Substitutions in an antibody Fv modelled against Deinococcus PRTRC system protein C

The starting design was an antibody Fv whose heavy and light chains both rested on the target, PRTRC system protein C from Deinococcus. All structures and outcomes here were computed, and none were measured.

Target sequence: MITITTMPRTFRFKGQDLPDPNPSLTPKEVGKRYAHQFPELLSAEPLPPTVKNGVEVIEFKESFGTKG

Starting design: VH: EVQLVQSGAEVKKPGSSVKVSCKASGYNFKLEFAHWVRQAPGQSLEWIGYIESRIGDPDYNQKFKNRATLTVDNPTNTAYMELSSLRSEDTAFYYCVNVQYTDEYWGQGTLVTVSS VL: DIQLTQSPSTLSASVGDRVTITCRASESLREGFRNYLTWFQQKPGKAPKLLMYAASNLASGVPSRFSGSGSGTEFTLTISSLQPDDFATYYCQQHADDEASFGQGTKVEVK

Structure prediction before any mutation:
Amino acid sequence: MITITTMPRTFRFKGQDLPDPNPSLTPKEVGKRYAHQFPELLSAEPLPPTVKNGVEVIEFKESFGTKG
Amino acid sequence: EVQLVQSGAEVKKPGSSVKVSCKASGYNFKLEFAHWVRQAPGQSLEWIGYIESRIGDPDYNQKFKNRATLTVDNPTNTAYMELSSLRSEDTAFYYCVNVQYTDEYWGQGTLVTVSS
Amino acid sequence: DIQLTQSPSTLSASVGDRVTITCRASESLREGFRNYLTWFQQKPGKAPKLLMYAASNLASGVPSRFSGSGSGTEFTLTISSLQPDDFATYYCQQHADDEASFGQGTKVEVK
Repeated sequence: MITITTMPRTFRFKGQDLPDPNPSLTPKEVGKRYAHQFPELLSAEPLPPTVKNGVEVIEFKESFGTKG
Repeated sequence: EVQLVQSGAEVKKPGSSVKVSCKASGYNFKLEFAHWVRQAPGQSLEWIGYIESRIGDPDYNQKFKNRATLTVDNPTNTAYMELSSLRSEDTAFYYCVNVQYTDEYWGQGTLVTVSS
Repeated sequence: DIQLTQSPSTLSASVGDRVTITCRASESLREGFRNYLTWFQQKPGKAPKLLMYAASNLASGVPSRFSGSGSGTEFTLTISSLQPDDFATYYCQQHADDEASFGQGTKVEVK
């Protein structure tokens, strides 16, 4: 049985909602999980989360540079 | 349902390299993230890095970045961890770890012994 | 990097005891509304087993006698009534930065 005691979260990139693929992953790992759909996410940084309707919302910001 | 089977124990000399394999099996499971963790005998765990299998994009603990290489062979659903320039301090059990939703699957561990 | 210190290093207990293990972080593990701390159980000769994620959430198949609490830099793992299967070493791990690190472990052994 799975017990969920933490606020649910969702992700956004370029105006699209990305469901949380695994609640134990860090936002960086979540970005890498979605990178096959959005290659920019390999270098993207998560922004500080916000809350909407009891859900933690984490938006990814596209990052320019050599840092991967 | 998911099983991670690692390659067998290895004895290596200092300065050489080792490559440990980790094969995943189970209904429609792929190694989406393959993490590698080691544990020296009697000591705590140490994270080496992970690789995202679909793009083959590794990320490393800074300590290992210049010596570790993580790869995945998608057709065989097998992850690999190679560690070069081995030292006696690298003697440890090496584990592959696959994170699936709220579950986490560990390989059986591979003992790598580095001695002259 | 973030250092994790567990206490105690070793704990002697009997079946039925309430056991509490503490993990203290050198920096906050909270990012937004989630604490990026994981607990593992390890028995001799075996791979670690995930117990808890995000500080307080039970992993699949973990008995309800295990619970986790805490926020920021201070976290606890509690076993409400120790069972024979619970004699093991327990590790906390942080995922709040990209370096991921583990505590030194807490061995729970038979009194």

Numbering runs sequentially along each chain, without an antibody numbering scheme. The heavy-chain CDR-H1 and CDR-H2 loops lay against the helical face carrying target E29, K32, R33 and H36, while CDR-H3 met the loop at target N22 and P23. The light chain covered target residues 23 to 28 and reached across to T6, R9, V51 and E56. Each variant was built on the current lead and compared with it.

1. The first variant combined heavy-chain Y101M with light-chain G32T+H95N. Y101 had rested on target N22 and P23, with a backbone hydrogen bond to N22. G32 had grazed target P49 and E56, and H95 target T26. The set was predicted to be damaging. No reliable placement emerged, so the cause could not be traced.

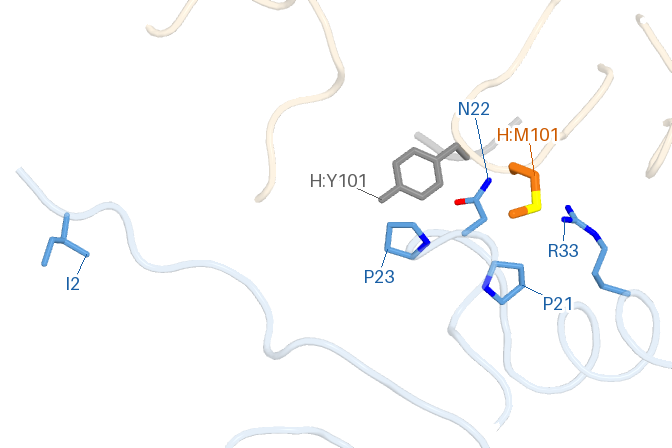
Heavy-chain Y101M near target P21, N22 and P23, with the old side chain gray, the new one orange and target residues blue. Dashes in these pictures mark polar contacts in a single prediction; the discussion ignores those that don't recur across predictions.

2. Heavy-chain D57L+Y101Q replaced an aspartate that paired with target K32 and touched L42, along with the same tyrosine. This was predicted to be tolerated, and the lead stood. L57 kept the L42 contact, and Q101 kept the backbone hydrogen bond, which needs no particular side chain. Neither the salt bridge nor the ring seemed essential here.

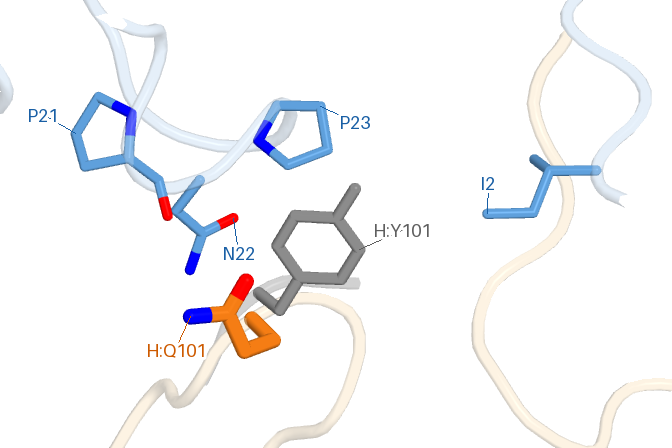
Heavy-chain Y101Q beside target P21, N22 and P23.

3. In heavy-chain R54Q+T102V, the arginine had lain against target H36 and hydrogen-bonded to it, while the threonine had skimmed N22 and P23. The pair was predicted to be tolerated but was not kept. Q54 reproduced both H36 interactions, suggesting that positive charge was unnecessary, and V102 settled on P23.

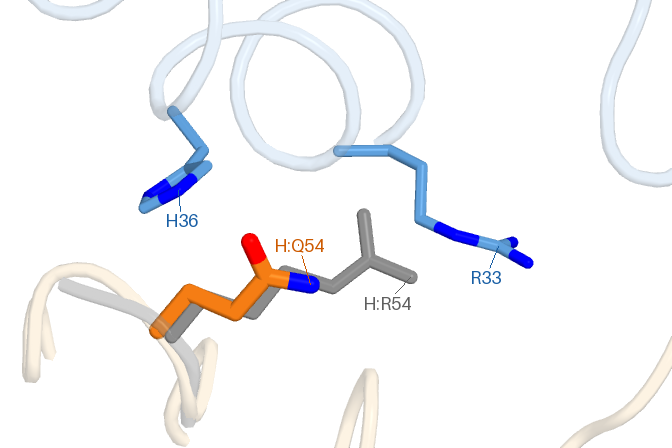
Heavy-chain R54Q with target R33 and H36.

4. Next came heavy-chain F33L with light-chain Y36F+N57T. F33 had contacted target E29 and R33. Y36 had hydrogen-bonded to target R9 and covered T26 and P27, and N57 had hydrogen-bonded to target T6. The variant was predicted to be tolerated and left the lead unchanged. Its binding geometry was uncertain, however, making this weak evidence that those contacts were dispensable.

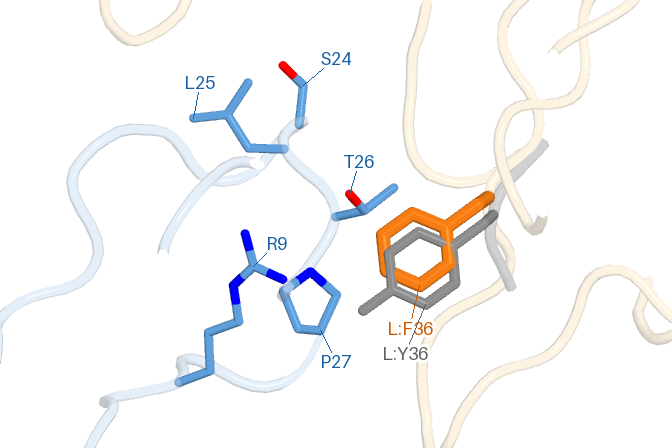
Light-chain Y36F among target R9, T26 and P27.

5. Heavy-chain E32D+Q100N shortened both a glutamate paired with target R33 and a glutamine at the edge of N22. Predicted to be tolerated, it did not displace the lead. D32 still formed the salt bridge and N100 still brushed N22, which probably explains why little changed.

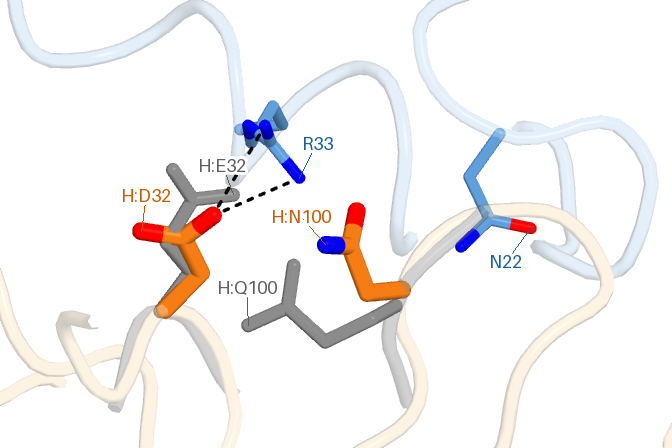
Heavy-chain E32D+Q100N with target N22 and R33.

6. Heavy-chain E32Y+R54E+V99E altered the partners of target R33 and H36, plus a valine that only grazed N22, S24 and L25. The combination was predicted to be advantageous and became the current lead. Y32 made no lasting contact, E54 stayed against H36, and E99 took over the salt bridge to R33. Heavy-chain D59 also paired with target K32, although some packing on E29 and K32 disappeared. Reaching R33 from CDR-H3 may have suited the complex better, but no substitution was tested alone.

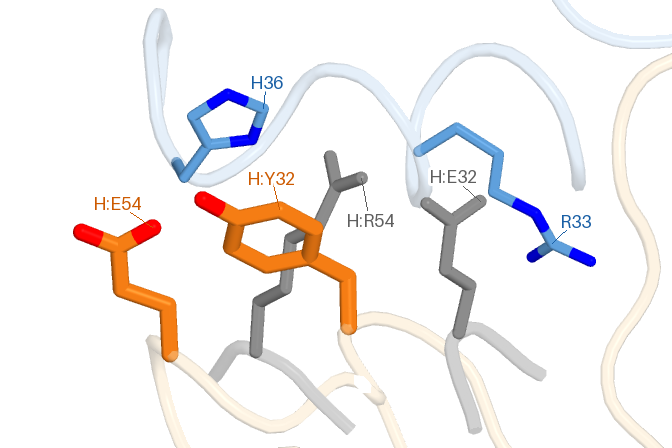
Heavy-chain R54E+E32Y with target R33 and H36.

7. Heavy-chain F33E+I55M exchanged the ring on target R33 and an isoleucine lying on A35 and L42. It was predicted to be damaging. The model could not position this variant with confidence, leaving no contacts to explain the loss.

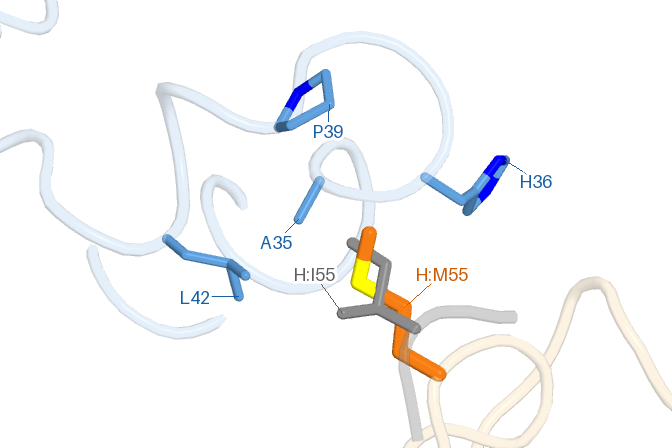
Heavy-chain I55M near target A35, H36 and L42.

8. Heavy-chain E54Q+T102V changed residues resting on target H36 and P23, respectively. This pair was predicted to be advantageous and was carried forward. Both contacts persisted, heavy-chain I55 shifted from target L42 to H36, and E99 added a hydrogen bond to N22 and contact with L25. Valine plausibly suited the nonpolar proline ring. The same residues had brought no gain in variant 3, so their benefit apparently depended on the background.

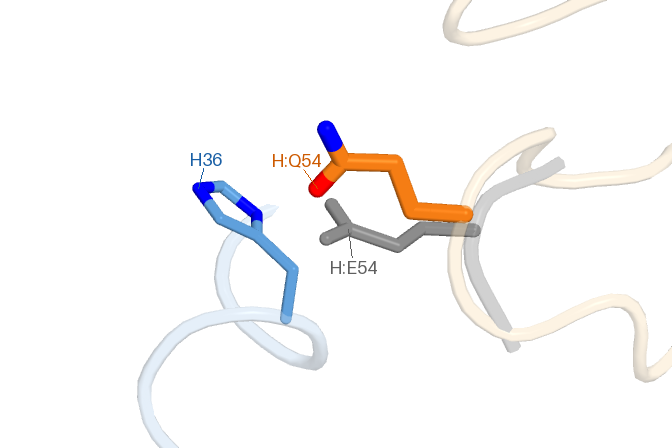
Heavy-chain E54Q beside target H36.

9. Heavy-chain Y50T was joined by light-chain G32N. Y50 had lain along target K32 and R33, hydrogen-bonding to the latter, while G32 had just reached target P49 and E56. The result was predicted to be damaging. N32 touched P49, but T50 had no stable partner, and heavy-chain E99 lost target N22 and L25. Threonine was probably too short to reach the helix.

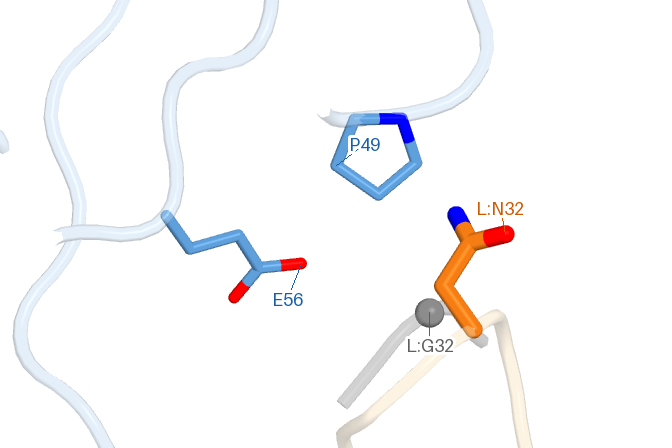
Light-chain G32N near target P49 and E56.

10. Light-chain F33W+R34G+N57L involved a ring on target P49, V51 and E56, an arginine hydrogen-bonded to the backbone of target M7 and P23, and the asparagine bonded to T6. It was predicted to be severely damaging. W33 extended its contacts to M7 and L57 found target I4, but G34 merely skimmed E56. The added packing seemingly could not replace the lost hydrogen bonds.

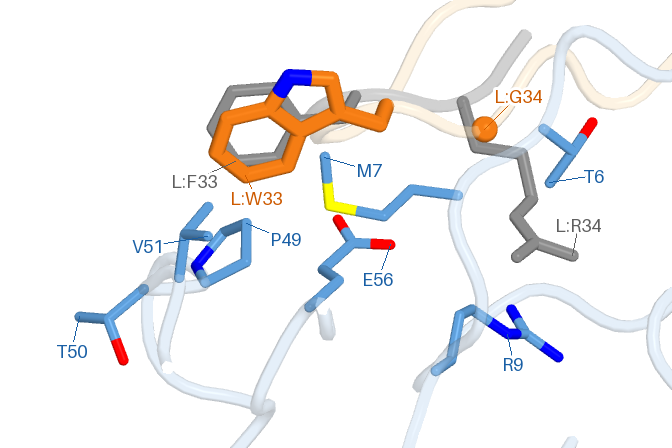
Light-chain F33W+R34G among target M7, R9, P49, V51 and E56.

11. In light-chain E31L+D97G, the glutamate had leaned on target P27 and the aspartate had no regular partner. The pair was predicted to be damaging. L31 left P27 and scarcely reached E56, while G97 remained out of contact. Lost packing may have mattered, as may the extra loop flexibility from glycine.

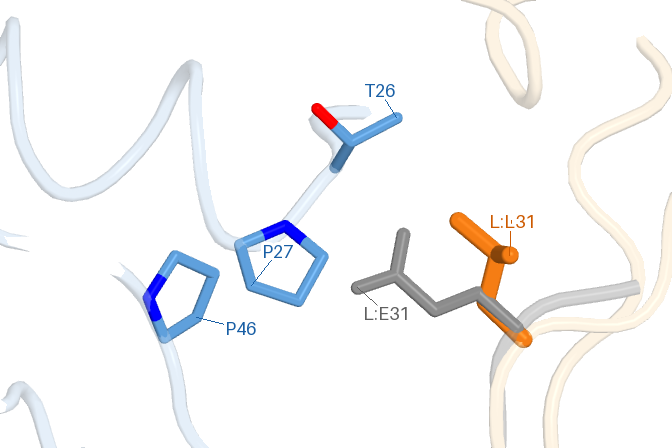
Light-chain E31L near target T26, P27 and P46.

12. Heavy-chain Y101T came with light-chain N57H. The tyrosine now spanned target P21, N22 and P23, and the asparagine hydrogen-bonded to T6. This variant was predicted to be damaging. T101 retained only the backbone bond to N22, and H57 touched T6 without bonding. Either loss could have contributed, though variant 2 had managed without the ring.

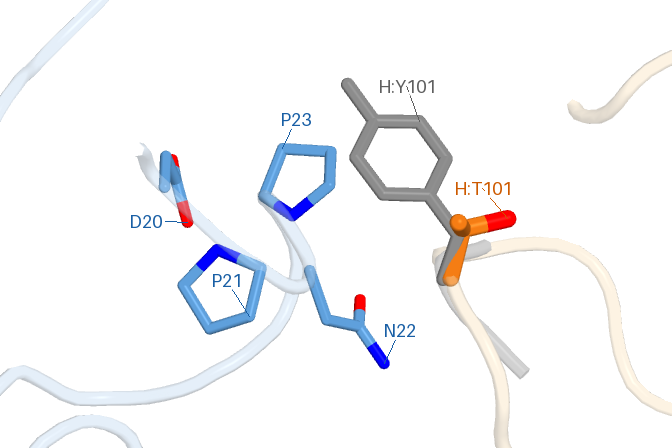
Heavy-chain Y101T against target P21, N22 and P23.

13. Heavy-chain D59N+Y101F was combined with light-chain Y36P. D59 had paired with target K32, Y101 had covered P21 to P23, and Y36 had bonded to R9 while lying over L25 to P27. The prediction was strongly damaging, and no trustworthy complex emerged. Neutralizing the acid or putting proline into CDR-L1 were plausible but unseparated causes.

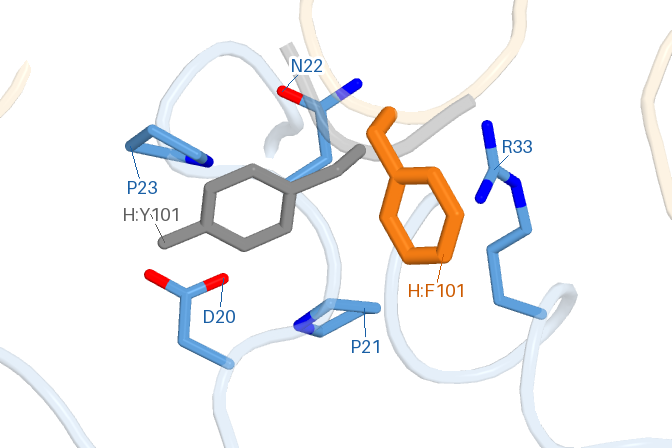
Heavy-chain Y101F beside target P21, N22 and P23.

14. Heavy-chain F33E with light-chain N57S changed the ring on target R33 and the hydrogen-bond partner of T6. Together they were predicted to be highly damaging. S57 bonded to the T6 backbone and E33 formed a salt bridge with R33, but heavy-chain E99 lost its own bridge and its N22 and L25 contacts. The two acids may have competed for one arginine, which would also fit variant 7.

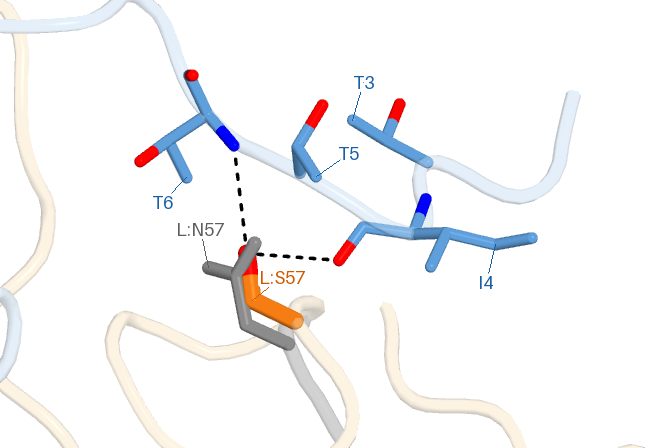
Light-chain N57S near target I4, T5 and T6.

15. Light-chain R34N+Y36F replaced the arginine bonded to the target M7 and P23 backbone and the tyrosine bonded to R9. This was predicted to be severely damaging, with no dependable docking arrangement. Asparagine's shorter reach and the missing hydroxyl may have broken those bonds. Y36F had been tolerated in the uncertain variant 4, which tentatively pointed toward the arginine.

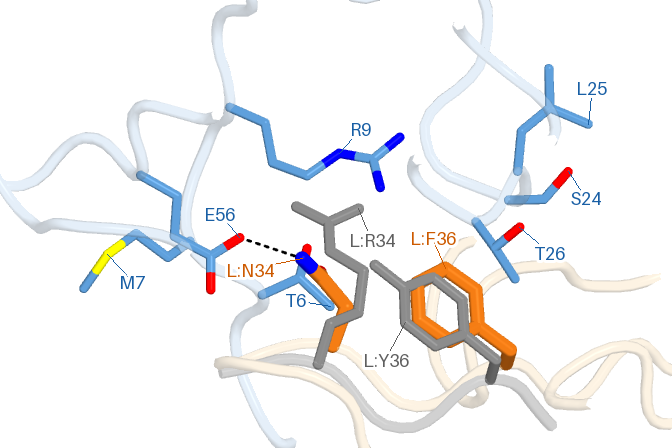
Light-chain Y36F+R34N among target M7, R9, L25 and T26.

16. Light-chain N57I+H95K exchanged residues hydrogen-bonded to target T6 and E29, respectively. The change was predicted to be damaging. I57 rested on T6 and K95 on T26, with neither bond retained and no salt bridge to E29. CDR-H1 gained packing while CDR-L1 lost some, suggesting that the long lysine may have shifted the fit.

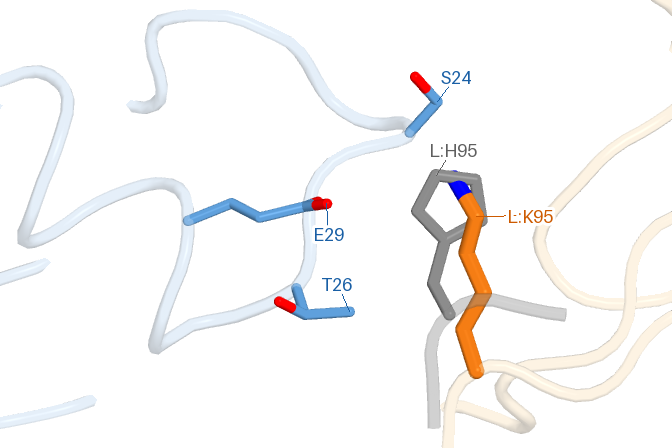
Light-chain H95K near target S24, T26 and E29.

17. Light-chain R34Y+A54T+S56T altered the backbone-binding arginine, an alanine grazing target T6 and P23, and a serine on target I4. The trio was predicted to be damaging. Y34 bonded to M7 and lay on T6, R9 and E56, while T54 touched S24 and T56 bonded to T5. The P23 bond was gone, however, suggesting that tyrosine could not link both target segments as arginine had.

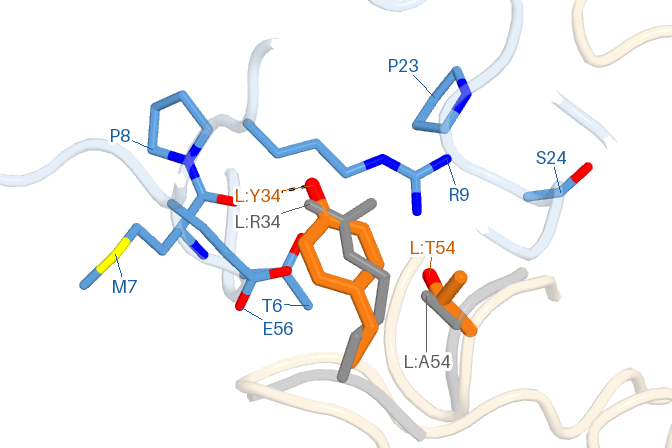
Light-chain R34Y+A54T with target T6, M7, R9, P23 and S24.

18. Heavy-chain F33Y was paired with light-chain H95G. The phenylalanine had lain on target R33, and the histidine had hydrogen-bonded to E29. The pair was predicted to be advantageous and became the lead. Y33 stayed on R33, G95 only brushed T26, and heavy-chain Y50 now bonded to E29. Light-chain Y36 also gained target S24. Removing the histidine may have let the interface resettle, although the hydroxyl on Y33 could also have helped.

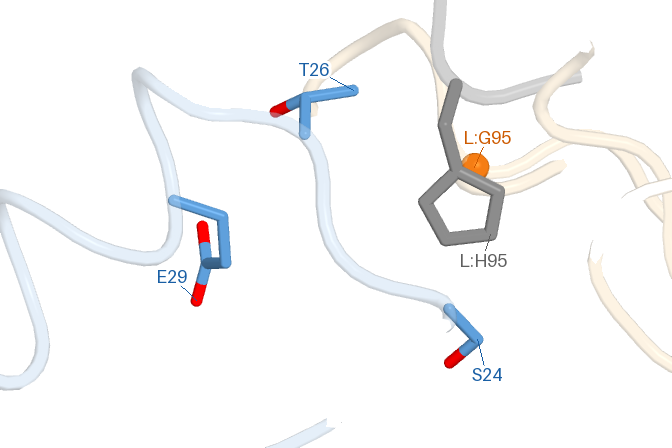
Light-chain H95G near target S24, T26 and E29.

The best design overall was variant 18, carrying heavy-chain E32Y+F33Y+R54Q+V99E+T102V and light-chain H95G. It was predicted to be a large improvement on the start, with moderate confidence in the modelled interface.

Final design: VH: EVQLVQSGAEVKKPGSSVKVSCKASGYNFKLYYAHWVRQAPGQSLEWIGYIESQIGDPDYNQKFKNRATLTVDNPTNTAYMELSSLRSEDTAFYYCVNEQYVDEYWGQGTLVTVSS VL: DIQLTQSPSTLSASVGDRVTITCRASESLREGFRNYLTWFQQKPGKAPKLLMYAASNLASGVPSRFSGSGSGTEFTLTISSLQPDDFATYYCQQGADDEASFGQGTKVEVK

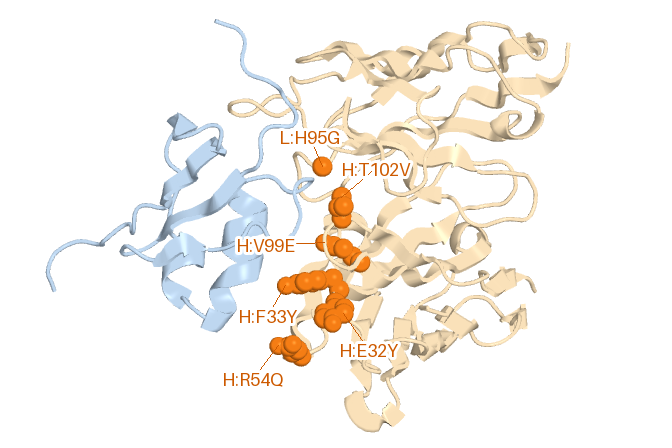
The whole final complex, with the target pale blue, the binder pale orange and side chains that differ from the start as orange spheres.

Every variant combined substitutions, so preferences at single positions remained inferences. On the target helix, the predictions favored an acid at heavy-chain 99 and an aromatic ring at heavy-chain 33 for R33, with heavy-chain Y50 reaching E29. Heavy-chain D59 and light-chain D98 met target K32, while heavy-chain I55 and D57 lay on H36, with neutral glutamine favored at heavy-chain 54. The target loop from P21 to P23 suited the packing of heavy-chain Y101 and V102.

On the light chain, the predictions favored keeping R34 to link the target M7 and P23 backbone and pair with E56, despite its closeness to the positive R9. They also favored Y36 for bonding to R9, F33 on the nonpolar M7, P49 and V51, E31 on P27, and a small residue at 95.

The predictions argued against a second acid at heavy-chain 33, a short side chain at heavy-chain 50, replacing light-chain R34, and proline at light-chain 36. No variant replacing light-chain N57 improved on its lead, although that residue's T6 bond was absent from the final model.